Minibinder variants against a CinA-like protein

The target was a CinA-like protein from a bioreactor metagenome.

Target sequence: METTVGQDLLNKKLSLALAESCTGGLITSRLTDIPGSSNYLCGSIVCYSNEVKIQQIGVDRDIIREHGAVSQETAIAMAIGIRQKFKTSIGVGVTGIAGPGGATSEKPVGLVYLAIDGPSGHQCYKHQFIGHRTEIKFRASQAALDMIRHYVHGLTLQEDI

Starting binder sequence: SVEREFWAFYFDFLERFGEEYNPYYVVYGPGFDLASVEDPDLRAAYEEFLRLDDAMEAAWAAR

Modelled complex:
């Protein structure tokens, strides 16, 4: 998938930046395993703390206060913020609970929000993954690569009808 | 390889059923219940996705 996503971005002259929390940089690492990824990948930030999300990514403090760091609103703000910060065509934001801790009654382990922002606006996907910490991180990275593929294909093959 | 088999199945799934049924959005979406899937072909395809996704994760963990 990494090779396919990279080729699609290059063919459309699109650049990418990522703000990763629960995935710990795994999405970025998988992309950089492919030689030539620097031709589309501007960079990424691993933003574990709320302060890094606010200060480095530009997530509004009020969004985190009202919705929490693990929310659709925060994931969207992360995608928009990293895209603006790195001036890329596309920004990706990922926040969630890989476990074993960090869950609440309302936000269980395996809850992950994946957001993408680009020329056709932003989208966010709420996931409930299964497994242990490393399994959740891996599955989230798989879903994120597919989200980028789907978004980029929507820019080429199908505009809104 | 396990990776090739998974992605071949995954893209075939998307061609057969479309993006609105994409397993990452539906199976790993909130409140998903496999038993509630009425189309038996779609339900069987989701079962196969889960089986292959587990194999893919196991192969990743073993590297």
């Amino acid at each position: 998938m990494e090779t396919t996503v990279g080729q699609d971005l290059l063919n459309k002259k699109l650049s990418l930046a990522l703000a990763e929390s629960c995935t710990g940089g795994l999405i970025t690492s998988r992309l950089t395993d492919i030689p030539g990824s620097s031709n589309y990948l501007c960079g990424s930030i691993v933003c574990y703390s709320n302060e890094v999300k606010i200060q480095q990514i530009g997530v509004d403090r009020d969004i985190i206060r009202e919705h929490g760091a693990v929310s659709q609103e925060t994931a969207i703000a992360m995608a928009i913020g990293i895209r603006q910060k790195f001036k890329t065509s596309i920004g990706v934001g990922v926040t969630g609970i890989a476990g074993p801790g960090g869950a609440t009654s309302e936000k269980p382990v395996g809850l992950v929000y994946l957001a993408i922002d680009g020329p056709s606006g932003h989208q966010c996907y709420k996931h409930q993954f299964i497994g242990h910490r490393t399994e959740i991180k891996f599955r989230a990275s798989q879903a994120a690569l597919d989200m980028i593929r789907h978004y980029v294909h929507g820019l080429t093959l199908q505009e809104d009808i | 390889s396990v990776e090739r088999e998974f992605w071949a199945f995954y893209f075939d799934f998307l061609e057969r059923f479309g993006e609105e049924y994409n397993p990452y959005y539906v199976v790993y979406g909130p409140g998903f219940d496999l038993a509630s899937v009425e189309d038996p072909d779609l339900r069987a395809a989701y079962e196969e996705f889960l089986r292959l996704d587990d194999a893919m994760e196991a192969a990743w963990a073993a590297r």

Nothing was measured in a lab: every structure was predicted, and every outcome was judged from the computed interface.

1. F6->M/L14->I, both in the binder's first helix, scored far below the starting design. Binder F6 had only grazed target Q142, and binder L14 had made slight contact with target D146 and R149, yet the variant could not be placed reliably on the target. Such marginal contacts did not explain the drop, and the two edits were not separated.

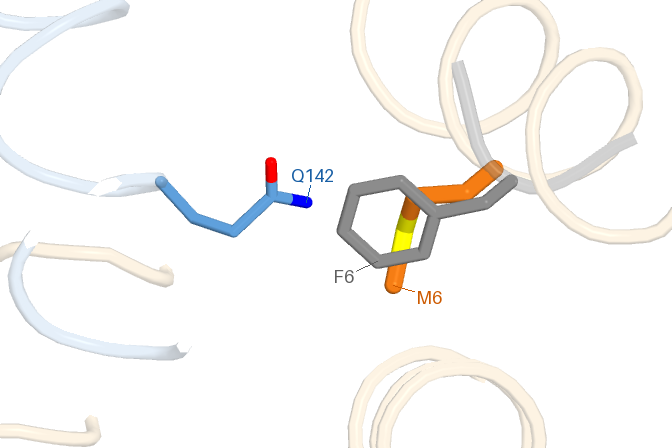
Binder F6->M near target Q142, overlaid on the earlier pose, with the old side chain gray, the new one orange and the target residue blue. Only one of the repeated predictions is pictured each time, with dashes for its possible hydrogen bonds; the text goes by what most predictions agree on, which may be fewer bonds.

2. With Y10->F in the first helix, the modelled interaction got much weaker than at the start. Binder Y10 had rested against target D146 and hydrogen-bonded to it, and no dependable binding mode emerged with phenylalanine. Since the edit kept the ring and removed only the hydroxyl, the bond to the carboxylate was probably what mattered.

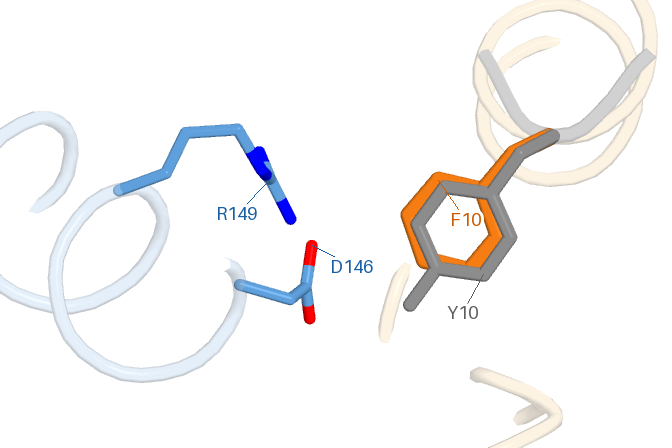
Binder Y10->F on the earlier pose, beside target D146 and R149.

3. E19->T, in the loop after the first helix, scored far below the start. Binder E19 had formed a salt bridge with target R149 and lain against target H150, despite the like charge of target D146 nearby. The variant's position on the target was uncertain. A short, neutral threonine cannot replace that salt bridge, which may have been worth more than any relief from repulsion.

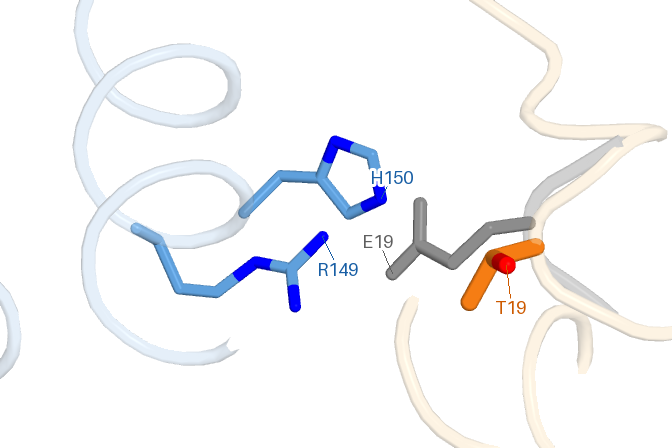
Binder E19->T superimposed on the earlier pose, with target R149 and H150.

4. Y24->A, in the second helix, made the modelled interaction much weaker than the starting one. The ring of binder Y24 had covered target Q142 and A143, while a backbone hydrogen bond linked the residue to target H127. Alanine gave no convincing complex, plausibly because a methyl group could not fill the space left by the ring.

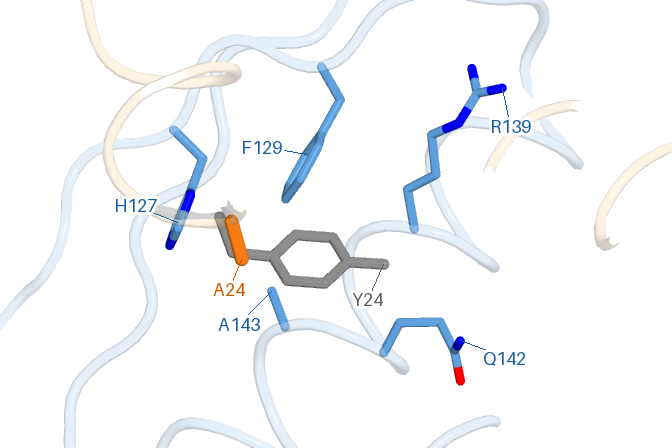
Binder Y24->A on the earlier pose, among target H127, F129, R139, Q142 and A143.

5. The variant carrying E3->N, near the beginning of the first helix, scored far below the start. Binder E3 had sat close to target E2, so removing its negative charge might have been expected to help. Instead the prediction found no trustworthy placement, a result the contacts left unexplained.

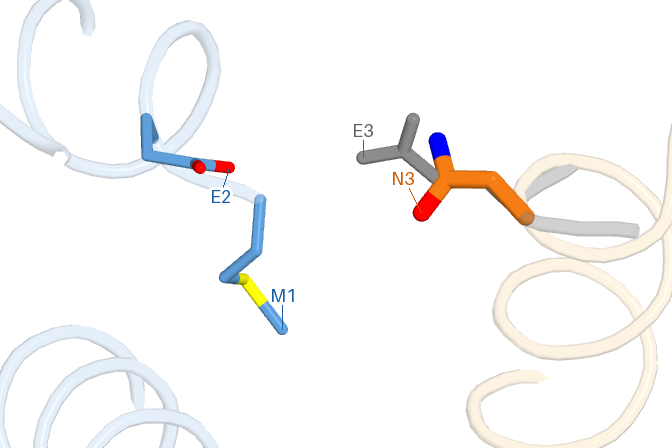
Binder E3->N overlaid on the earlier pose, near target M1 and E2.

6. W7->H/E19->L, in the first helix and the following loop, scored far below the start. Binder W7 had leaned on target M1 and Q142, and binder E19 had paired with target R149. The new complex was too uncertain to read contacts from. The smaller ring, the lost charge or both could have been responsible.

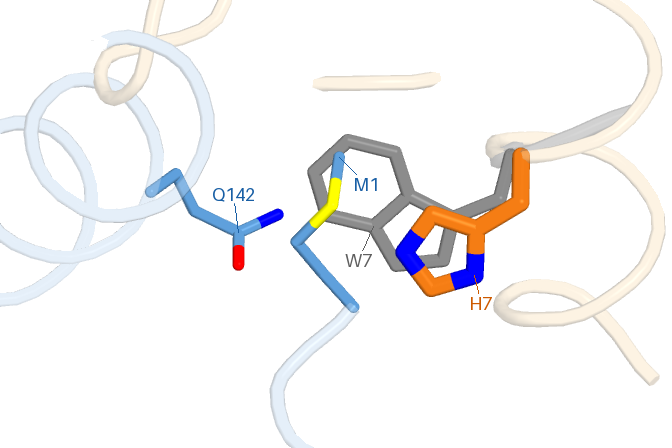
The binder's W7->H edit on the earlier pose, with target M1 and Q142.

7. With F11->M in the first helix, the modelled interaction got much stronger, and this variant became the best design so far. Binder F11 had touched target M1 and R149, whereas methionine held no consistent contact. Binder W7 gained target T4 and lost target Q142, binder Y25 left target H127, and binder E3 was no longer close to target E2. A flexible side chain may have let the helix settle differently, but the contacts gave no clear reason for so large a gain.

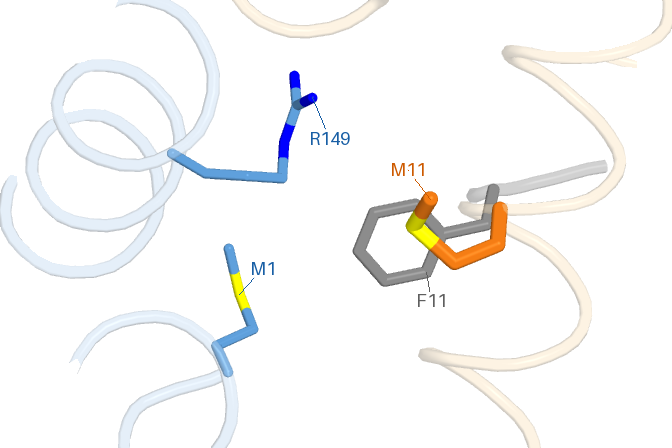
Binder F11->M beside target M1 and R149.

8. L14->K/D53->N, in the first and third helices, scored far below the best design so far, which carried M11. Binder L14 had only brushed target R149, while binder D53 had made a salt bridge with target R139. No reliable arrangement was found for the variant. It put a positive charge near one arginine and removed a negative partner from another, and either change could have hurt.

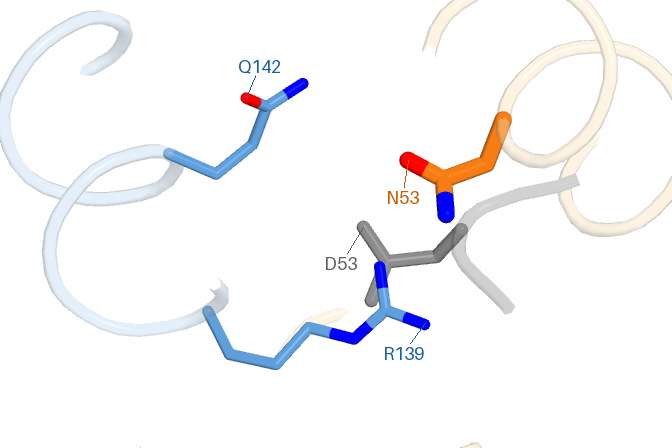
The binder's D53->N edit, with target R139 and Q142.

9. E57->W, in the third helix, scored above the best design so far and was carried forward with M11. Binder E57 had lain against target E135 and F138, bringing two carboxylates together. Tryptophan kept both contacts and also reached target T134, so the gain likely came from trading repulsion for a broad aromatic surface. Elsewhere, binder W7 picked up target R149, and binder E3 was again near target E2.

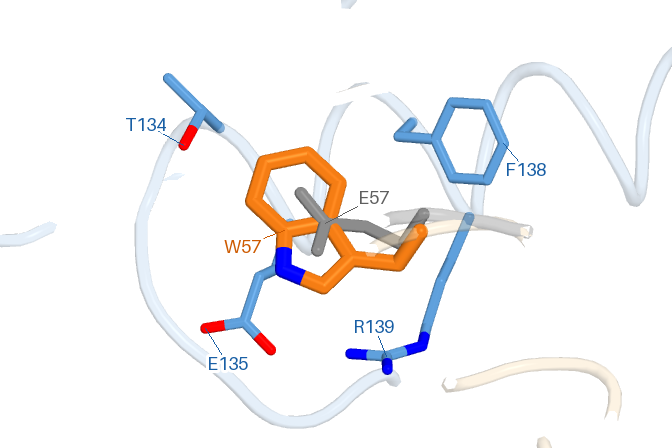
Binder E57->W with target T134, E135, F138 and R139.

10. R4->D, in the first helix, scored about level with the best design so far, now carrying M11 and W57, and was not kept. Neither side chain engaged the target consistently, which probably explained why a charge reversal was tolerated. Binder E3 moved away from target E2 without evident benefit.

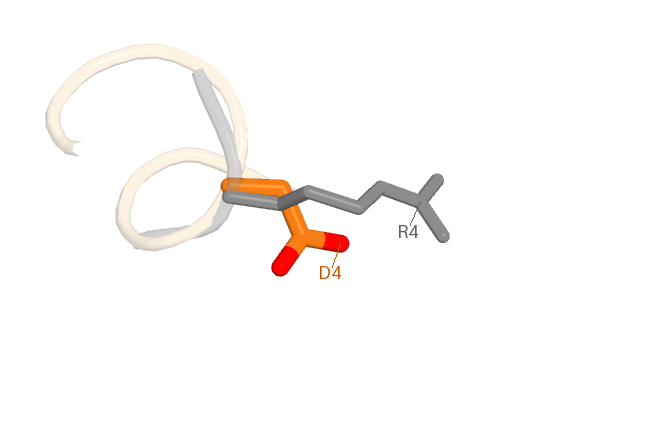
Binder R4->D, with no target residue near enough to draw.

11. After L52->R in the third helix, the modelled interaction was essentially unchanged, and the edit was dropped. Neither leucine nor arginine had a lasting contact with the target. The like-charge pairing of binder E3 and target E2 again disappeared, suggesting that it cost little.

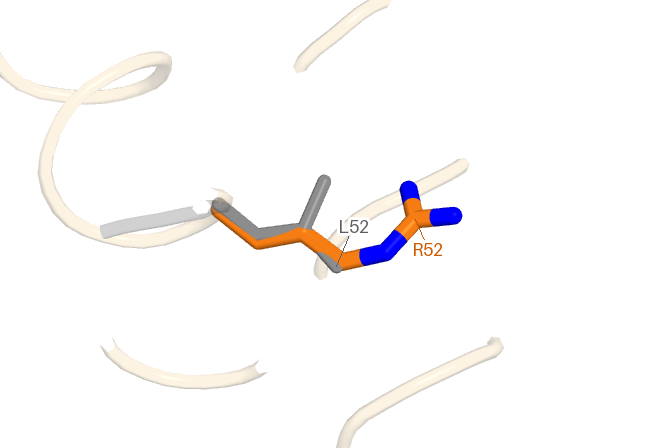
Binder L52->R, with no target residue in range.

12. A55->E, also in the third helix, scored about the same as the best design so far, which stayed as it was. Glutamate, like alanine, found no steady partner on the target, and the other contacts were unchanged.

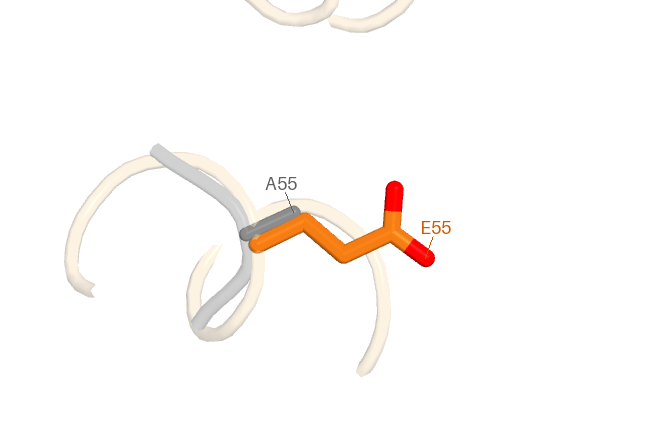
Binder A55->E, with no target residue close enough to show.

13. D53->I, in the third helix, made the modelled interaction much weaker than that of the best design so far. The salt bridge from binder D53 to target R139 was no longer possible, and the binder could not be positioned with confidence. A branched hydrocarbon offers an arginine neither an opposite charge nor a hydrogen-bond acceptor, a likely reason for the loss.

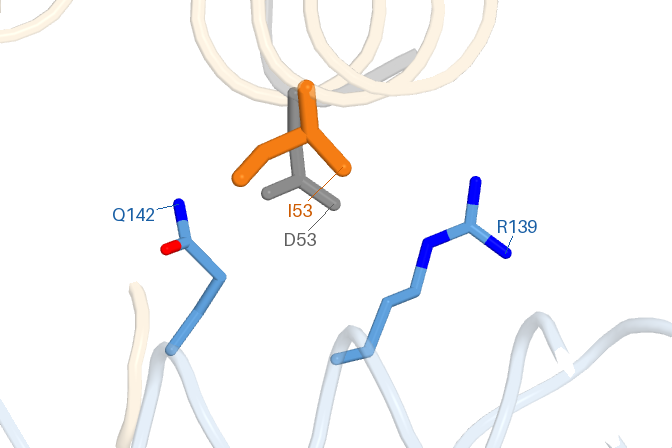
Binder D53->I superimposed on the earlier pose, near target R139 and Q142.

14. M11->F/A55->E, in the first and third helices, scored above the best design so far, and both edits were carried forward with W57. The restored binder F11 again met target M1 and R149, while binder E55 had no steady contact. Binder W7 returned to target Q142 from target T4 and R149, and binder D53 added close packing with target R139. Because A55->E alone had been neutral in variant 12, the gain pointed to phenylalanine, at least alongside E55. Variant 7 had favored the opposite edit, so the preference at binder position 11 apparently depended on the rest of the sequence, perhaps on W57.

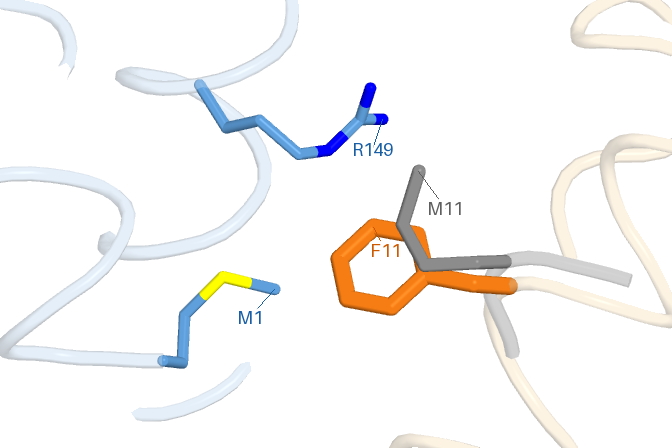
The binder's M11->F edit, beside target M1 and R149.

15. Y24->F, in the second helix, scored below the best design so far, now carrying F11, E55 and W57. Phenylalanine preserved the backbone hydrogen bond to target H127 and the contacts with target Q142, A143 and D146. The losses were among its neighbors: binder N22 gave up its hydrogen bond to target D146, and binder Y25 exchanged its hydrogen bond and packing with target H150 for contact with target H127. The hydroxyl may therefore have helped to align the surrounding polar groups.

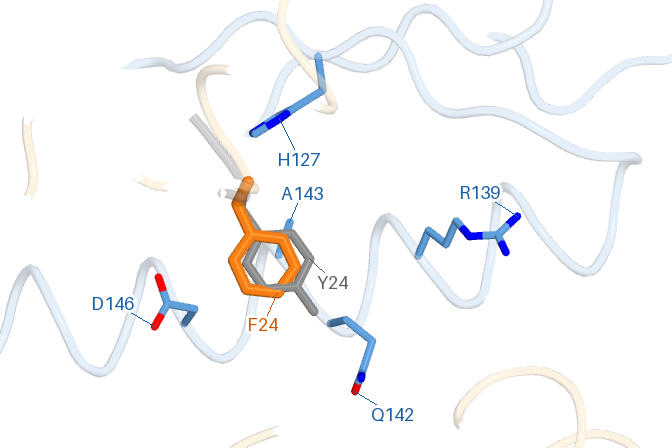
Binder Y24->F among target H127, R139, Q142, A143 and D146.

16. With D53->N alone, in the third helix, the modelled interaction got much weaker than that of the best design so far. Asparagine still hydrogen-bonded to target R139, but the salt bridge and packing were gone. Binder Y28 also lost its backbone hydrogen bond to target H127 and its packing against target I130 and R139, and binder D54 came near the like-charged target E135. As asparagine is almost the size of aspartate, the charge seemed to be the essential feature, consistent with variants 8 and 13.

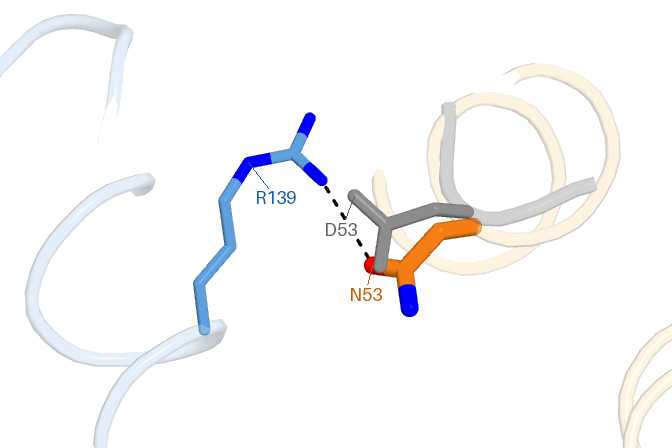
Binder D53->N next to target R139.

17. Y28->S, in the second helix, scored far below the best design so far. Binder Y28 had nestled against target F129, I130 and R139, with a hydrogen bond to that arginine and backbone hydrogen bonds to target H127 and Q128. Serine kept the backbone pairing with target Q128 and touched target H127 and F129, but lost the rest. Backbone pairing alone appeared insufficient without the reach and surface of tyrosine.

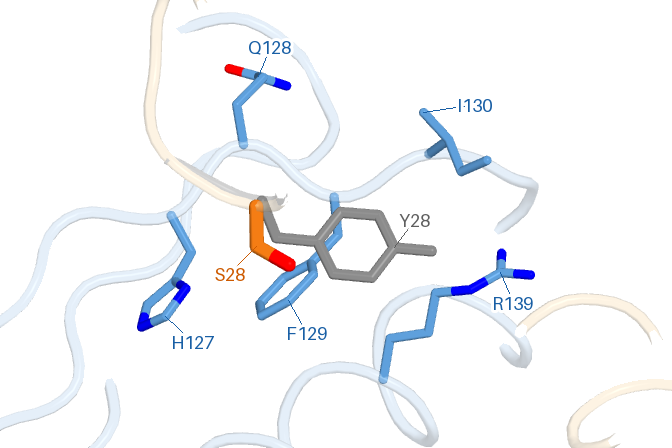
Binder Y28->S with target H127, Q128, F129, I130 and R139.

The best design overall was variant 14. It differed from the start only by A55->E/E57->W, scored far above it, and had a confidently predicted interface.

Final binder sequence: SVEREFWAFYFDFLERFGEEYNPYYVVYGPGFDLASVEDPDLRAAYEEFLRLDDEMWAAWAAR

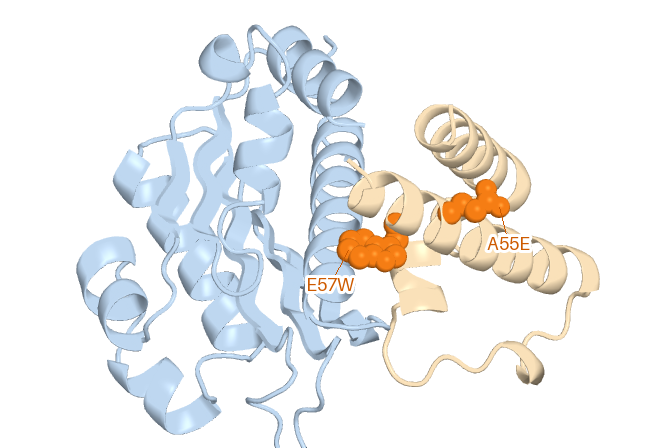
The whole final complex, with the target pale blue, the binder pale orange and the side chains that differ from the start as orange spheres.

For this target, the predictions favored acidic partners for its arginines. The clearest case was binder D53 opposite target R139, where neither asparagine nor isoleucine would do, and binder E19 appeared to play a similar part at target R149. They also favored tyrosines: binder Y10 to donate a hydrogen bond to target D146, binder Y24 to cover target Q142 and A143, and binder Y28 to span target F129, I130 and R139. At binder position 57, facing target T134, E135 and F138, a large neutral aromatic was preferred to an acid. Binder M56 and W60 also met target F138 but were never varied.

The changes to avoid, on these predictions, were neutralizing binder D53 or E19, shrinking Y24 or Y28, and removing the hydroxyl of Y10 or Y24. Relieving a like-charge pair was no guarantee of a gain, as binder E3->N showed. Phenylalanine suited binder position 11 in the final sequence, although methionine had done better in the starting one. Binder positions 4, 52 and 55, which had no steady target contact, accepted new charges with little predicted effect.